Interviewer: The target is a carrier domain-containing protein from a Deltaproteobacteria bacterium: MPKDHVQQVVLKHLHRLIPETAAAPVRLDAPLNELGVDSLDLLDVTSHAMMELGVKLPRSEVSGIKRLQDIIDALDRAQNNPETSAQ

The starting nanobody, numbered sequentially along its chain, is: QVQLVESGGGLVQAGGSLRLSCAASGFTLRDKVVRWYRQAPGKEREWVAAILVGTGSTYYADSVKGRFTISRDNAKNTVYLQMNSLKPEDTAVYYCNVKAIGWDGRRYTYWGQGTQVTVSA

Designer: All structures and outcomes here come from computed predictions, not from measurements of binding.

Interviewer: The first round is R107V, in the binder's CDR3. What does the arginine touch, and what happens without it?

Designer: R107 forms salt bridges with the target's D38 and D41 and rests against its L40. With valine, the design ranks worse and has no reliable predicted pose, so the starting design remains the incumbent. A short, neutral side chain cannot pair with those aspartates, which probably matters in this setting.

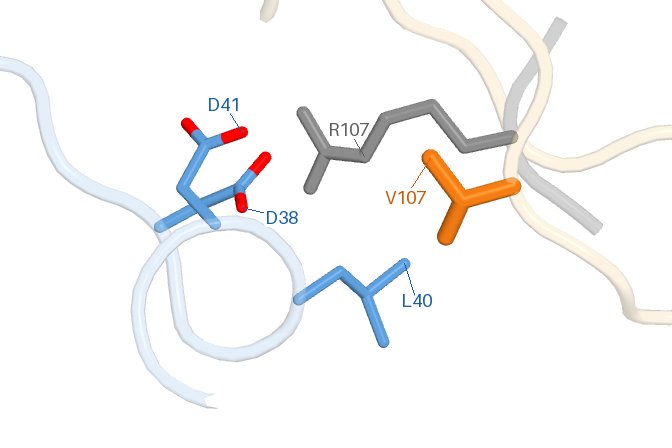
R107V near target D38, L40 and D41, with the old side chain in gray, the new one in orange and target residues in blue. Throughout, dashed lines are the polar contacts of just the one model drawn; only those that persist from model to model count as bonds in the text.

Interviewer: What about a larger side chain there, R107Y?

Designer: It replaces the same link to the target's aspartates, and it also ranks worse. Its placement is uncertain, but size and a hydroxyl apparently do not stand in for the charge.

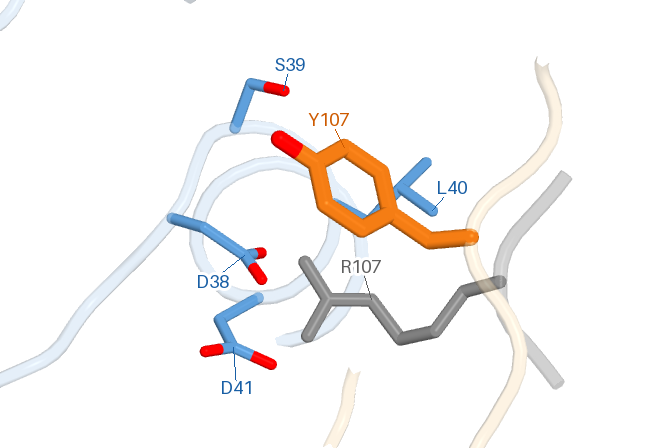
R107Y beside target D38, S39, L40 and D41.

Interviewer: How does Y59E, in CDR2, fare?

Designer: The binder's Y59 lies against target E20, A24 and L35. Glutamate ranks worse, with no dependable pose. It removes a broad ring and brings a negative charge near E20, and either could hurt.

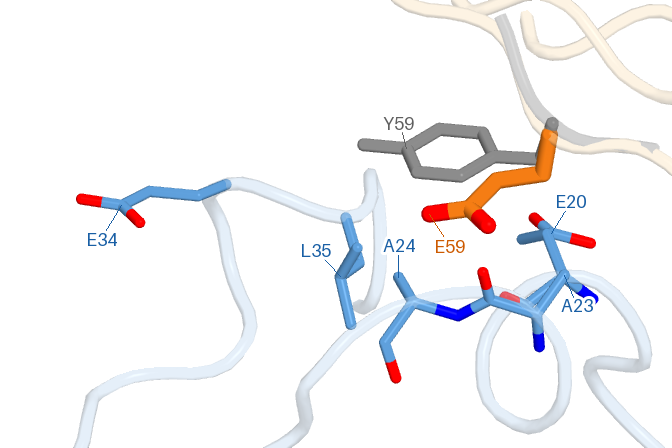
Y59E laid onto the incumbent's pose, near target E20, A24 and L35.

Interviewer: And R35H, in CDR1?

Designer: The binder's R35 touches target P19 and makes a salt bridge with E20. This mutation ranks far worse, and the prediction settles on no clear complex. Histidine is shorter and mostly uncharged at neutral pH, so it probably lacks both the reach and the charge to pair with the glutamate.

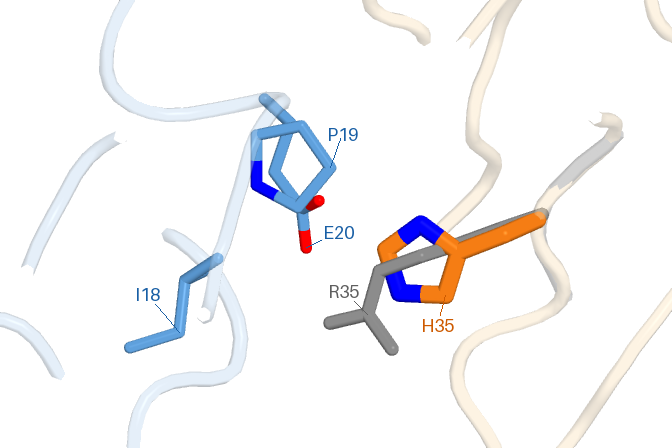
R35H overlaid on the incumbent's pose, with target I18, P19 and E20.

Interviewer: This round combines L52Y in CDR2 with R107V. What comes of it?

Designer: The binder's L52 sits against target L35 and G36, while R107 pairs with target D38 and D41. The combination ranks worse and gives no trustworthy contacts. R107V already does harm alone, so this says little about the tyrosine's own effect.

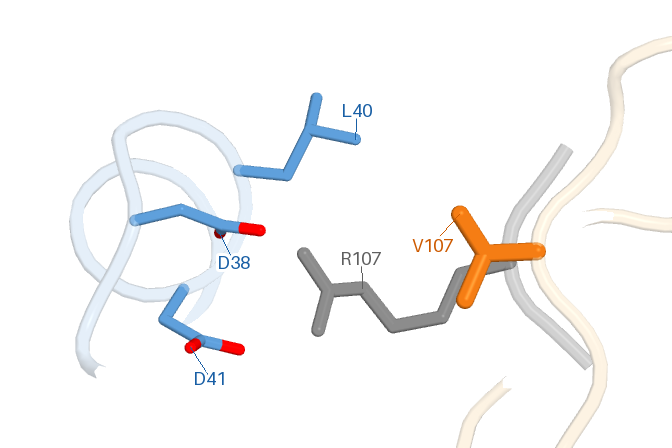
R107V from the double mutant, laid onto the incumbent's pose near target D38, L40 and D41.

Interviewer: What does L52F do?

Designer: It swaps the leucine next to target L35 and G36 for a nonpolar ring, and the result ranks worse. The pose is unresolved, so I can only infer that extra hydrophobic surface is not enough here.

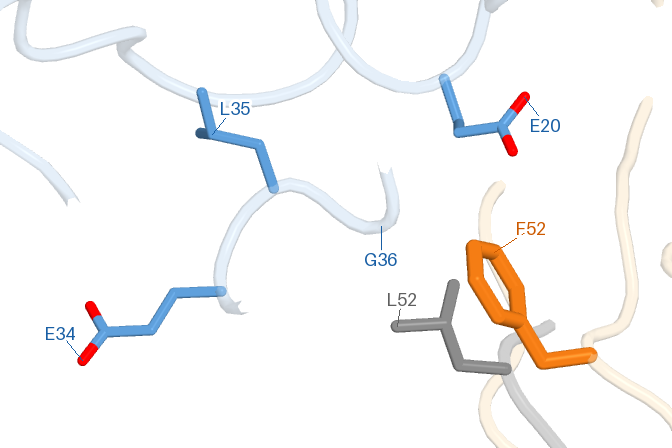
L52F among target E20, E34, L35 and G36.

Interviewer: Back at binder position 59, how about Y59G?

Designer: Glycine removes the side chain that covers target E20, A24 and L35. It ranks worse, without a convincing pose. No charge is introduced this time, which suggests that the tyrosine itself is useful, though glycine may also loosen the backbone.

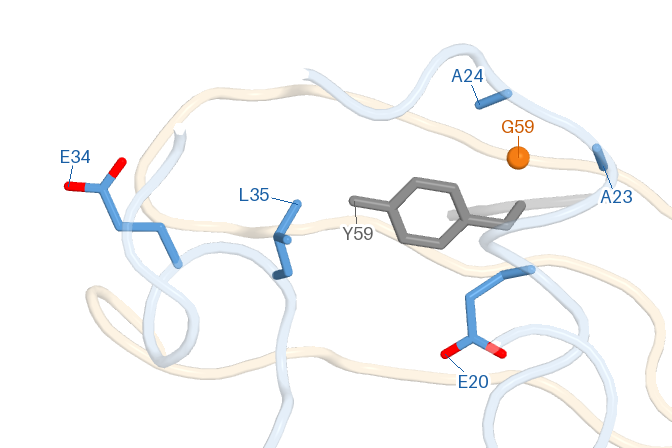
Y59G with target E20, A23, A24, E34 and L35.

Interviewer: What happens with V33L, in CDR1?

Designer: The binder's V33 only grazes target E20 and G36. Leucine ranks worse, and the binder cannot be placed with confidence. Such light contacts do not explain the result, although a longer side chain might crowd its neighbours.

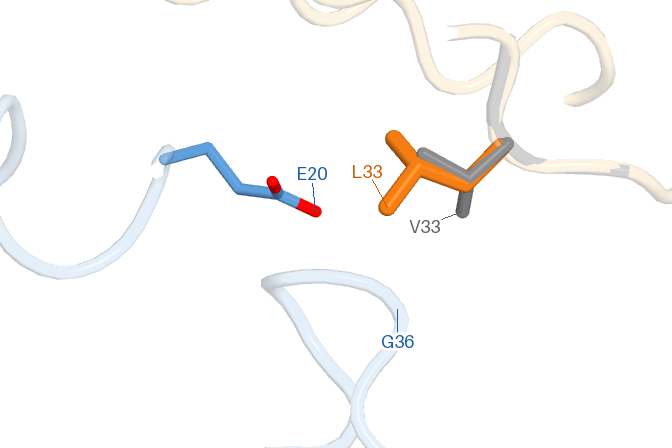
V33L superimposed on the incumbent's pose, beside target E20 and G36.

Interviewer: And going smaller, with V33A?

Designer: Trimming the valine that brushes target E20 and G36 ranks worse too, again with an uncertain pose. Valine's compact, branched shape may support the binder's local structure in a way that neither alanine nor leucine does.

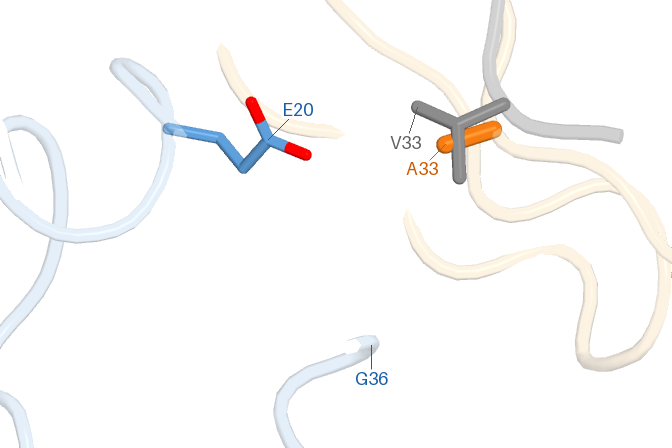
V33A near target E20 and G36.

Interviewer: How does D31E, in CDR1, do together with R107V?

Designer: The binder's D31 has no lasting contact with the target, whereas R107 has its salt bridges to D38 and D41. The pair ranks worse and yields no reliable complex. Lengthening an acid that hardly meets the target apparently fails to make up for the missing arginine.

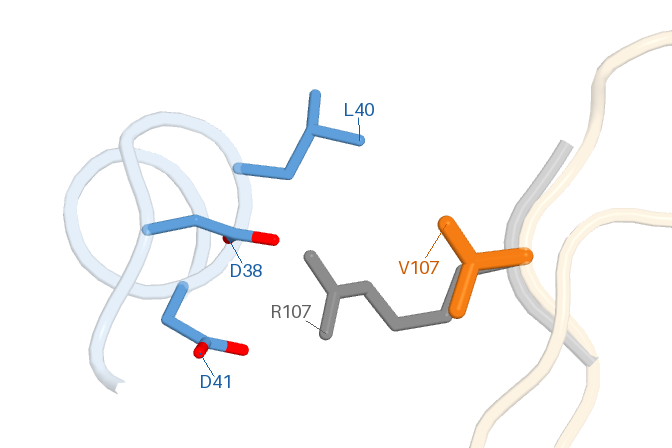
R107V in the variant with D31E, laid onto the incumbent's pose by target D38, L40 and D41.

Interviewer: What about two tryptophans, V33W and Y59W?

Designer: V33 lightly meets target E20 and G36, and Y59 leans on target E20, A24 and L35. This design ranks worse, with no clear docking arrangement. Two bulky rings near E20 may be hard to accommodate, but neither mutation can be blamed individually.

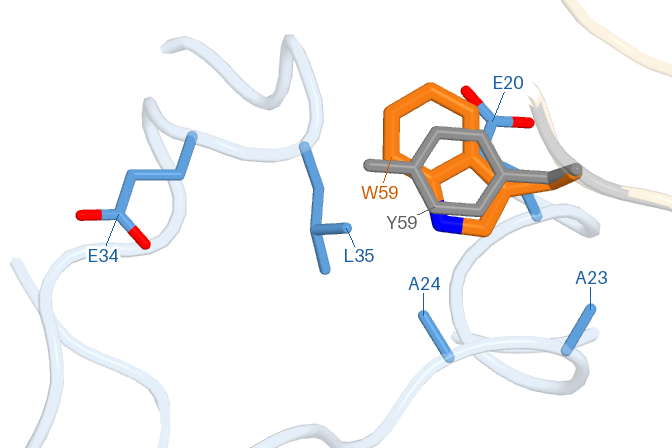
Y59W from the double mutant, overlaid on the incumbent's pose near target E20, A24 and L35.

Interviewer: This round pairs R35Y with I101T, in CDR3. Where does it land?

Designer: R35 supplies the salt bridge to target E20, and I101 just skims target L40. Together the mutations rank worse, leaving the pose in doubt. Loss of the charge at binder position 35 would fit the histidine result, though the threonine may contribute.

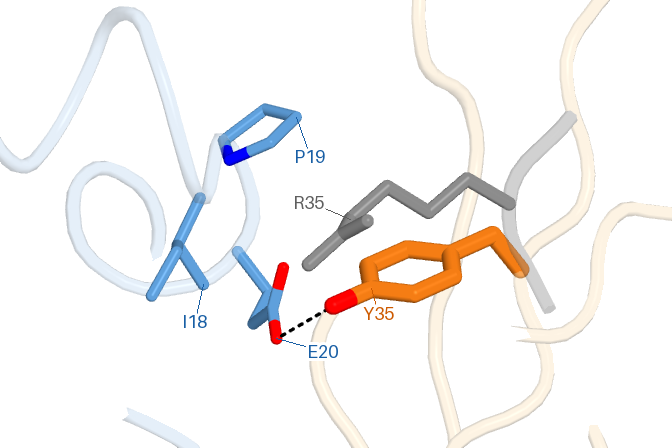
R35Y beside target I18, P19 and E20.

Interviewer: What is the result for R107I?

Designer: The arginine facing target D38, L40 and D41 gives way to isoleucine, which ranks worse and has no dependable pose. Valine, tyrosine and isoleucine all fall short as single mutations, so the starting design seems to rely on this positive charge.

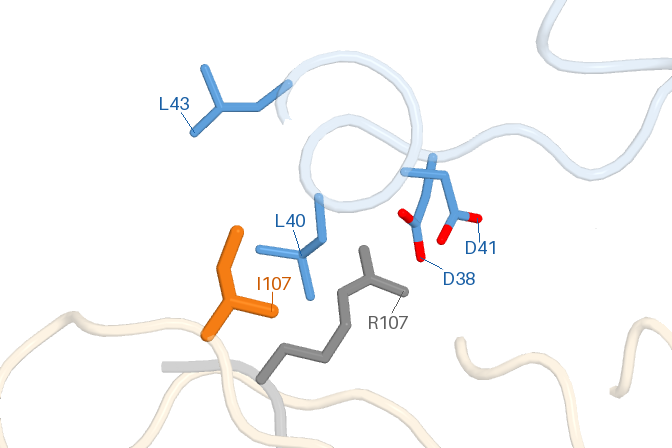
R107I with target D38, L40, D41 and L43.

Interviewer: And an acid in CDR2, L52E?

Designer: The leucine contacts target L35 and G36, and replacing it with glutamate ranks worse. No new contacts can be trusted, but target E20 and E34 are nearby, so repulsion between like charges is plausible.

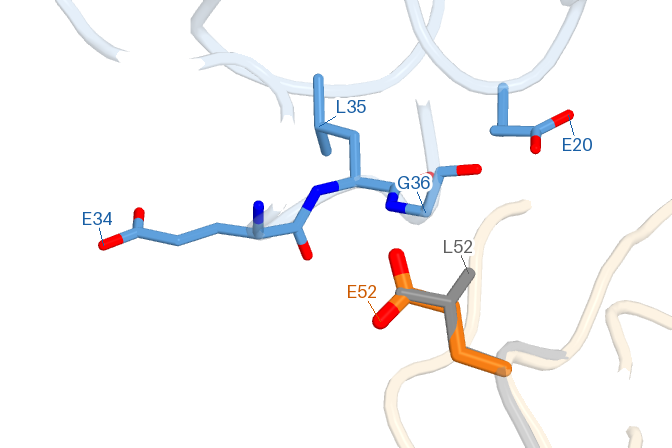
L52E laid onto the incumbent's pose, among target E20, E34, L35 and G36.

Interviewer: How about A50Q, also in CDR2?

Designer: The binder's small A50 fits against target E20. Glutamine ranks worse, and its pose is unsettled. There may be too little room for a longer side chain where E20 meets the binder's R35. The incumbent is still the starting design.

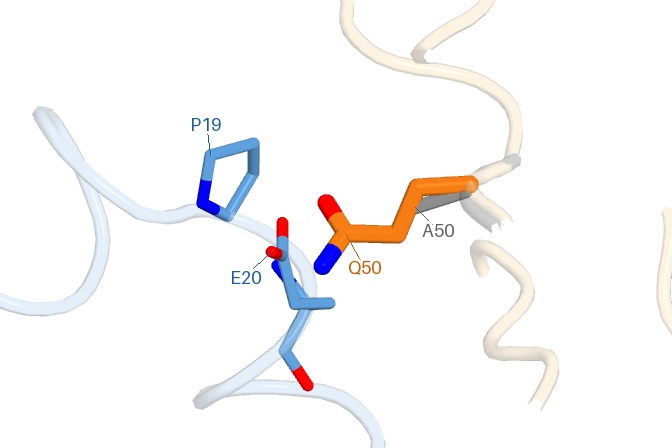
A50Q superimposed on the incumbent's pose, next to target P19 and E20.

Interviewer: What does L52Y do by itself?

Designer: It replaces the leucine against target L35 and G36, this time with the binder's R107 retained. The design ranks far better and becomes the incumbent. Y52 forms a hydrogen bond with target E20 and packs against both E20 and V37. Elsewhere, the binder's R35 gains a salt bridge with target D41.

Phenylalanine ranks worse in the same background and lacks only the hydroxyl, so the hydrogen bond is the likely difference. Tyrosine can cover the glutamate's side chain while donating a hydrogen bond to its carboxylate. The earlier pairing with R107V shows how a second mutation can hide such a gain.

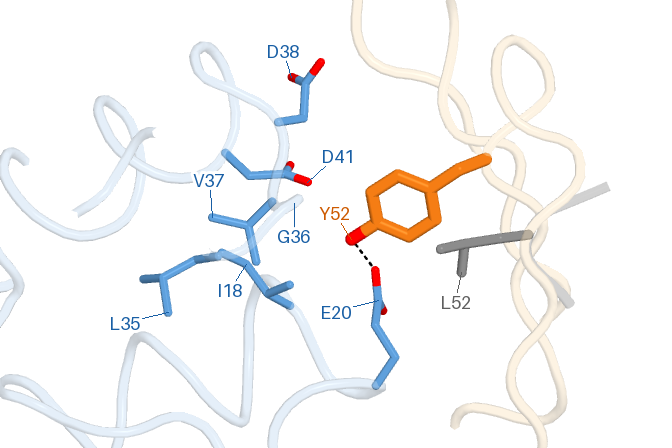
L52Y with target I18, E20, L35, G36, V37, D38 and D41.

Interviewer: With Y52 carried forward, what happens on adding I101R and R107V?

Designer: In the incumbent, I101 rests on target L40, while R107 now lies against target L40 and L43 and forms a salt bridge with D44. The new design ranks better, and both mutations are kept. R101 stays against L40, and V107 nestles against L40, L43 and D44 on the target's helix. The binder's K99 gains a hydrogen bond to the backbone of target L17, while its framework W47 loses touch with target A23.

Valine is a reasonable partner for those leucines, yet L52Y with R107V ranks below the starting design. That variant differs from this one only by I101R, so the arginine helps in this background. Its contact with L40 does not explain why. It may restore positive charge to CDR3 near an acidic surface. Whether V107 adds anything once R101 is present is untested.

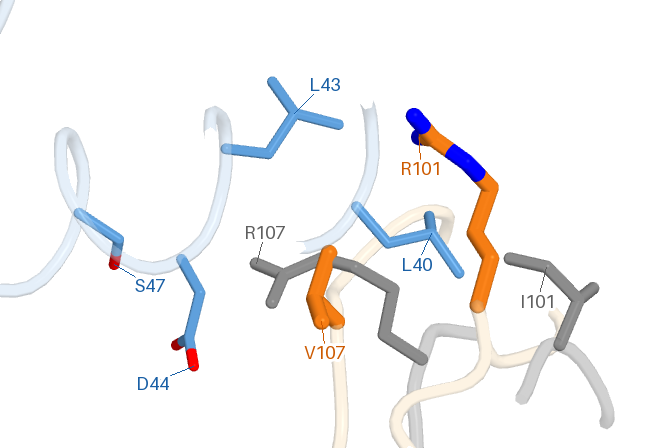
R107V and I101R beside target L40, L43, D44 and S47.

Interviewer: From that incumbent, how do Y52F and R101H fare?

Designer: Y52 lies against target E20 and hydrogen-bonds to it, and R101 touches target L40. Changing both ranks far worse, with no credible pose, so the incumbent stands. The variant gives up the hydroxyl and most of a positive charge. Either loss would fit earlier rounds, but their shares cannot be separated.

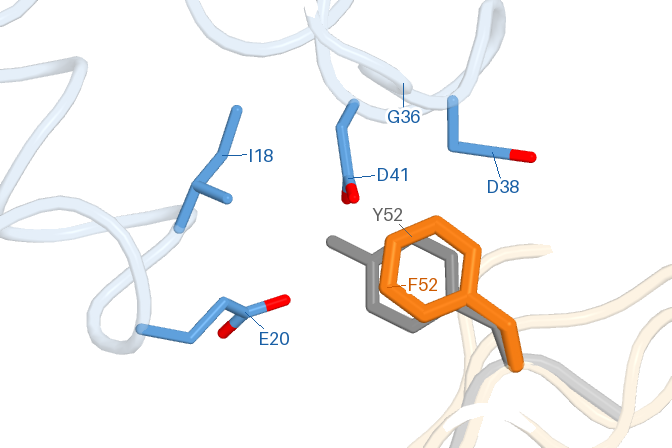
Y52F from the double mutant, laid onto the incumbent's pose near target I18, E20, G36, D38 and D41.

Interviewer: Which design is best overall?

Designer: The one carrying L52Y, I101R and R107V, which ranks far better than the start and has a confidently predicted interface: QVQLVESGGGLVQAGGSLRLSCAASGFTLRDKVVRWYRQAPGKEREWVAAIYVGTGSTYYADSVKGRFTISRDNAKNTVYLQMNSLKPEDTAVYYCNVKARGWDGRVYTYWGQGTQVTVSA

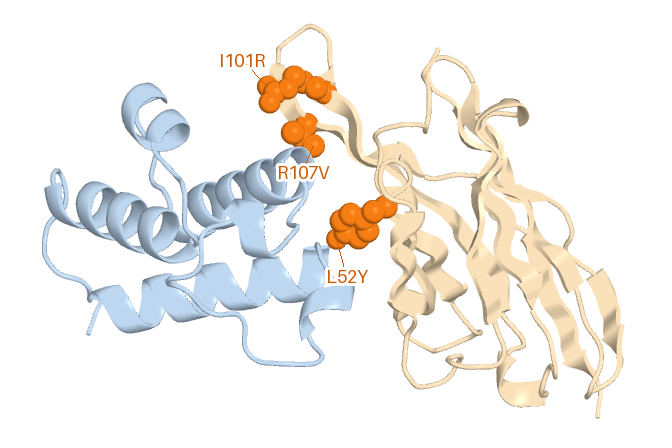
The whole final complex, with the target in pale blue, the binder in pale orange and side chains that differ from the start as orange spheres.

Interviewer: What does this target want from a binder?

Designer: The predictions favor surrounding target E20 with complementary side chains. Arginine at binder position 35 forms salt bridges with E20 and D41, and tyrosine at 52 donates a hydrogen bond to E20. The rings of the binder's W47 and Y59 enclose the same glutamate, with W47 also covering target P19. Compact residues are preferred nearby: alanine at binder position 50, and valine at 33, which ends up against target D38.

Along the target's helix from L40 to D44, they favor positive charge combined with nonpolar contact. The binder's K99 pairs with target D41 and D44 and reaches the backbone of L17, R101 lies on target L40, and V107 covers L40, L43 and D44.

They disfavor acids at binder positions 52 and 59, a ring without the hydroxyl at 52, glycine at 59, resizing 33, enlarging 50 and replacing R35. They also disfavor simply removing the charge at binder position 107, where valine appears in an improved design only alongside Y52 and R101.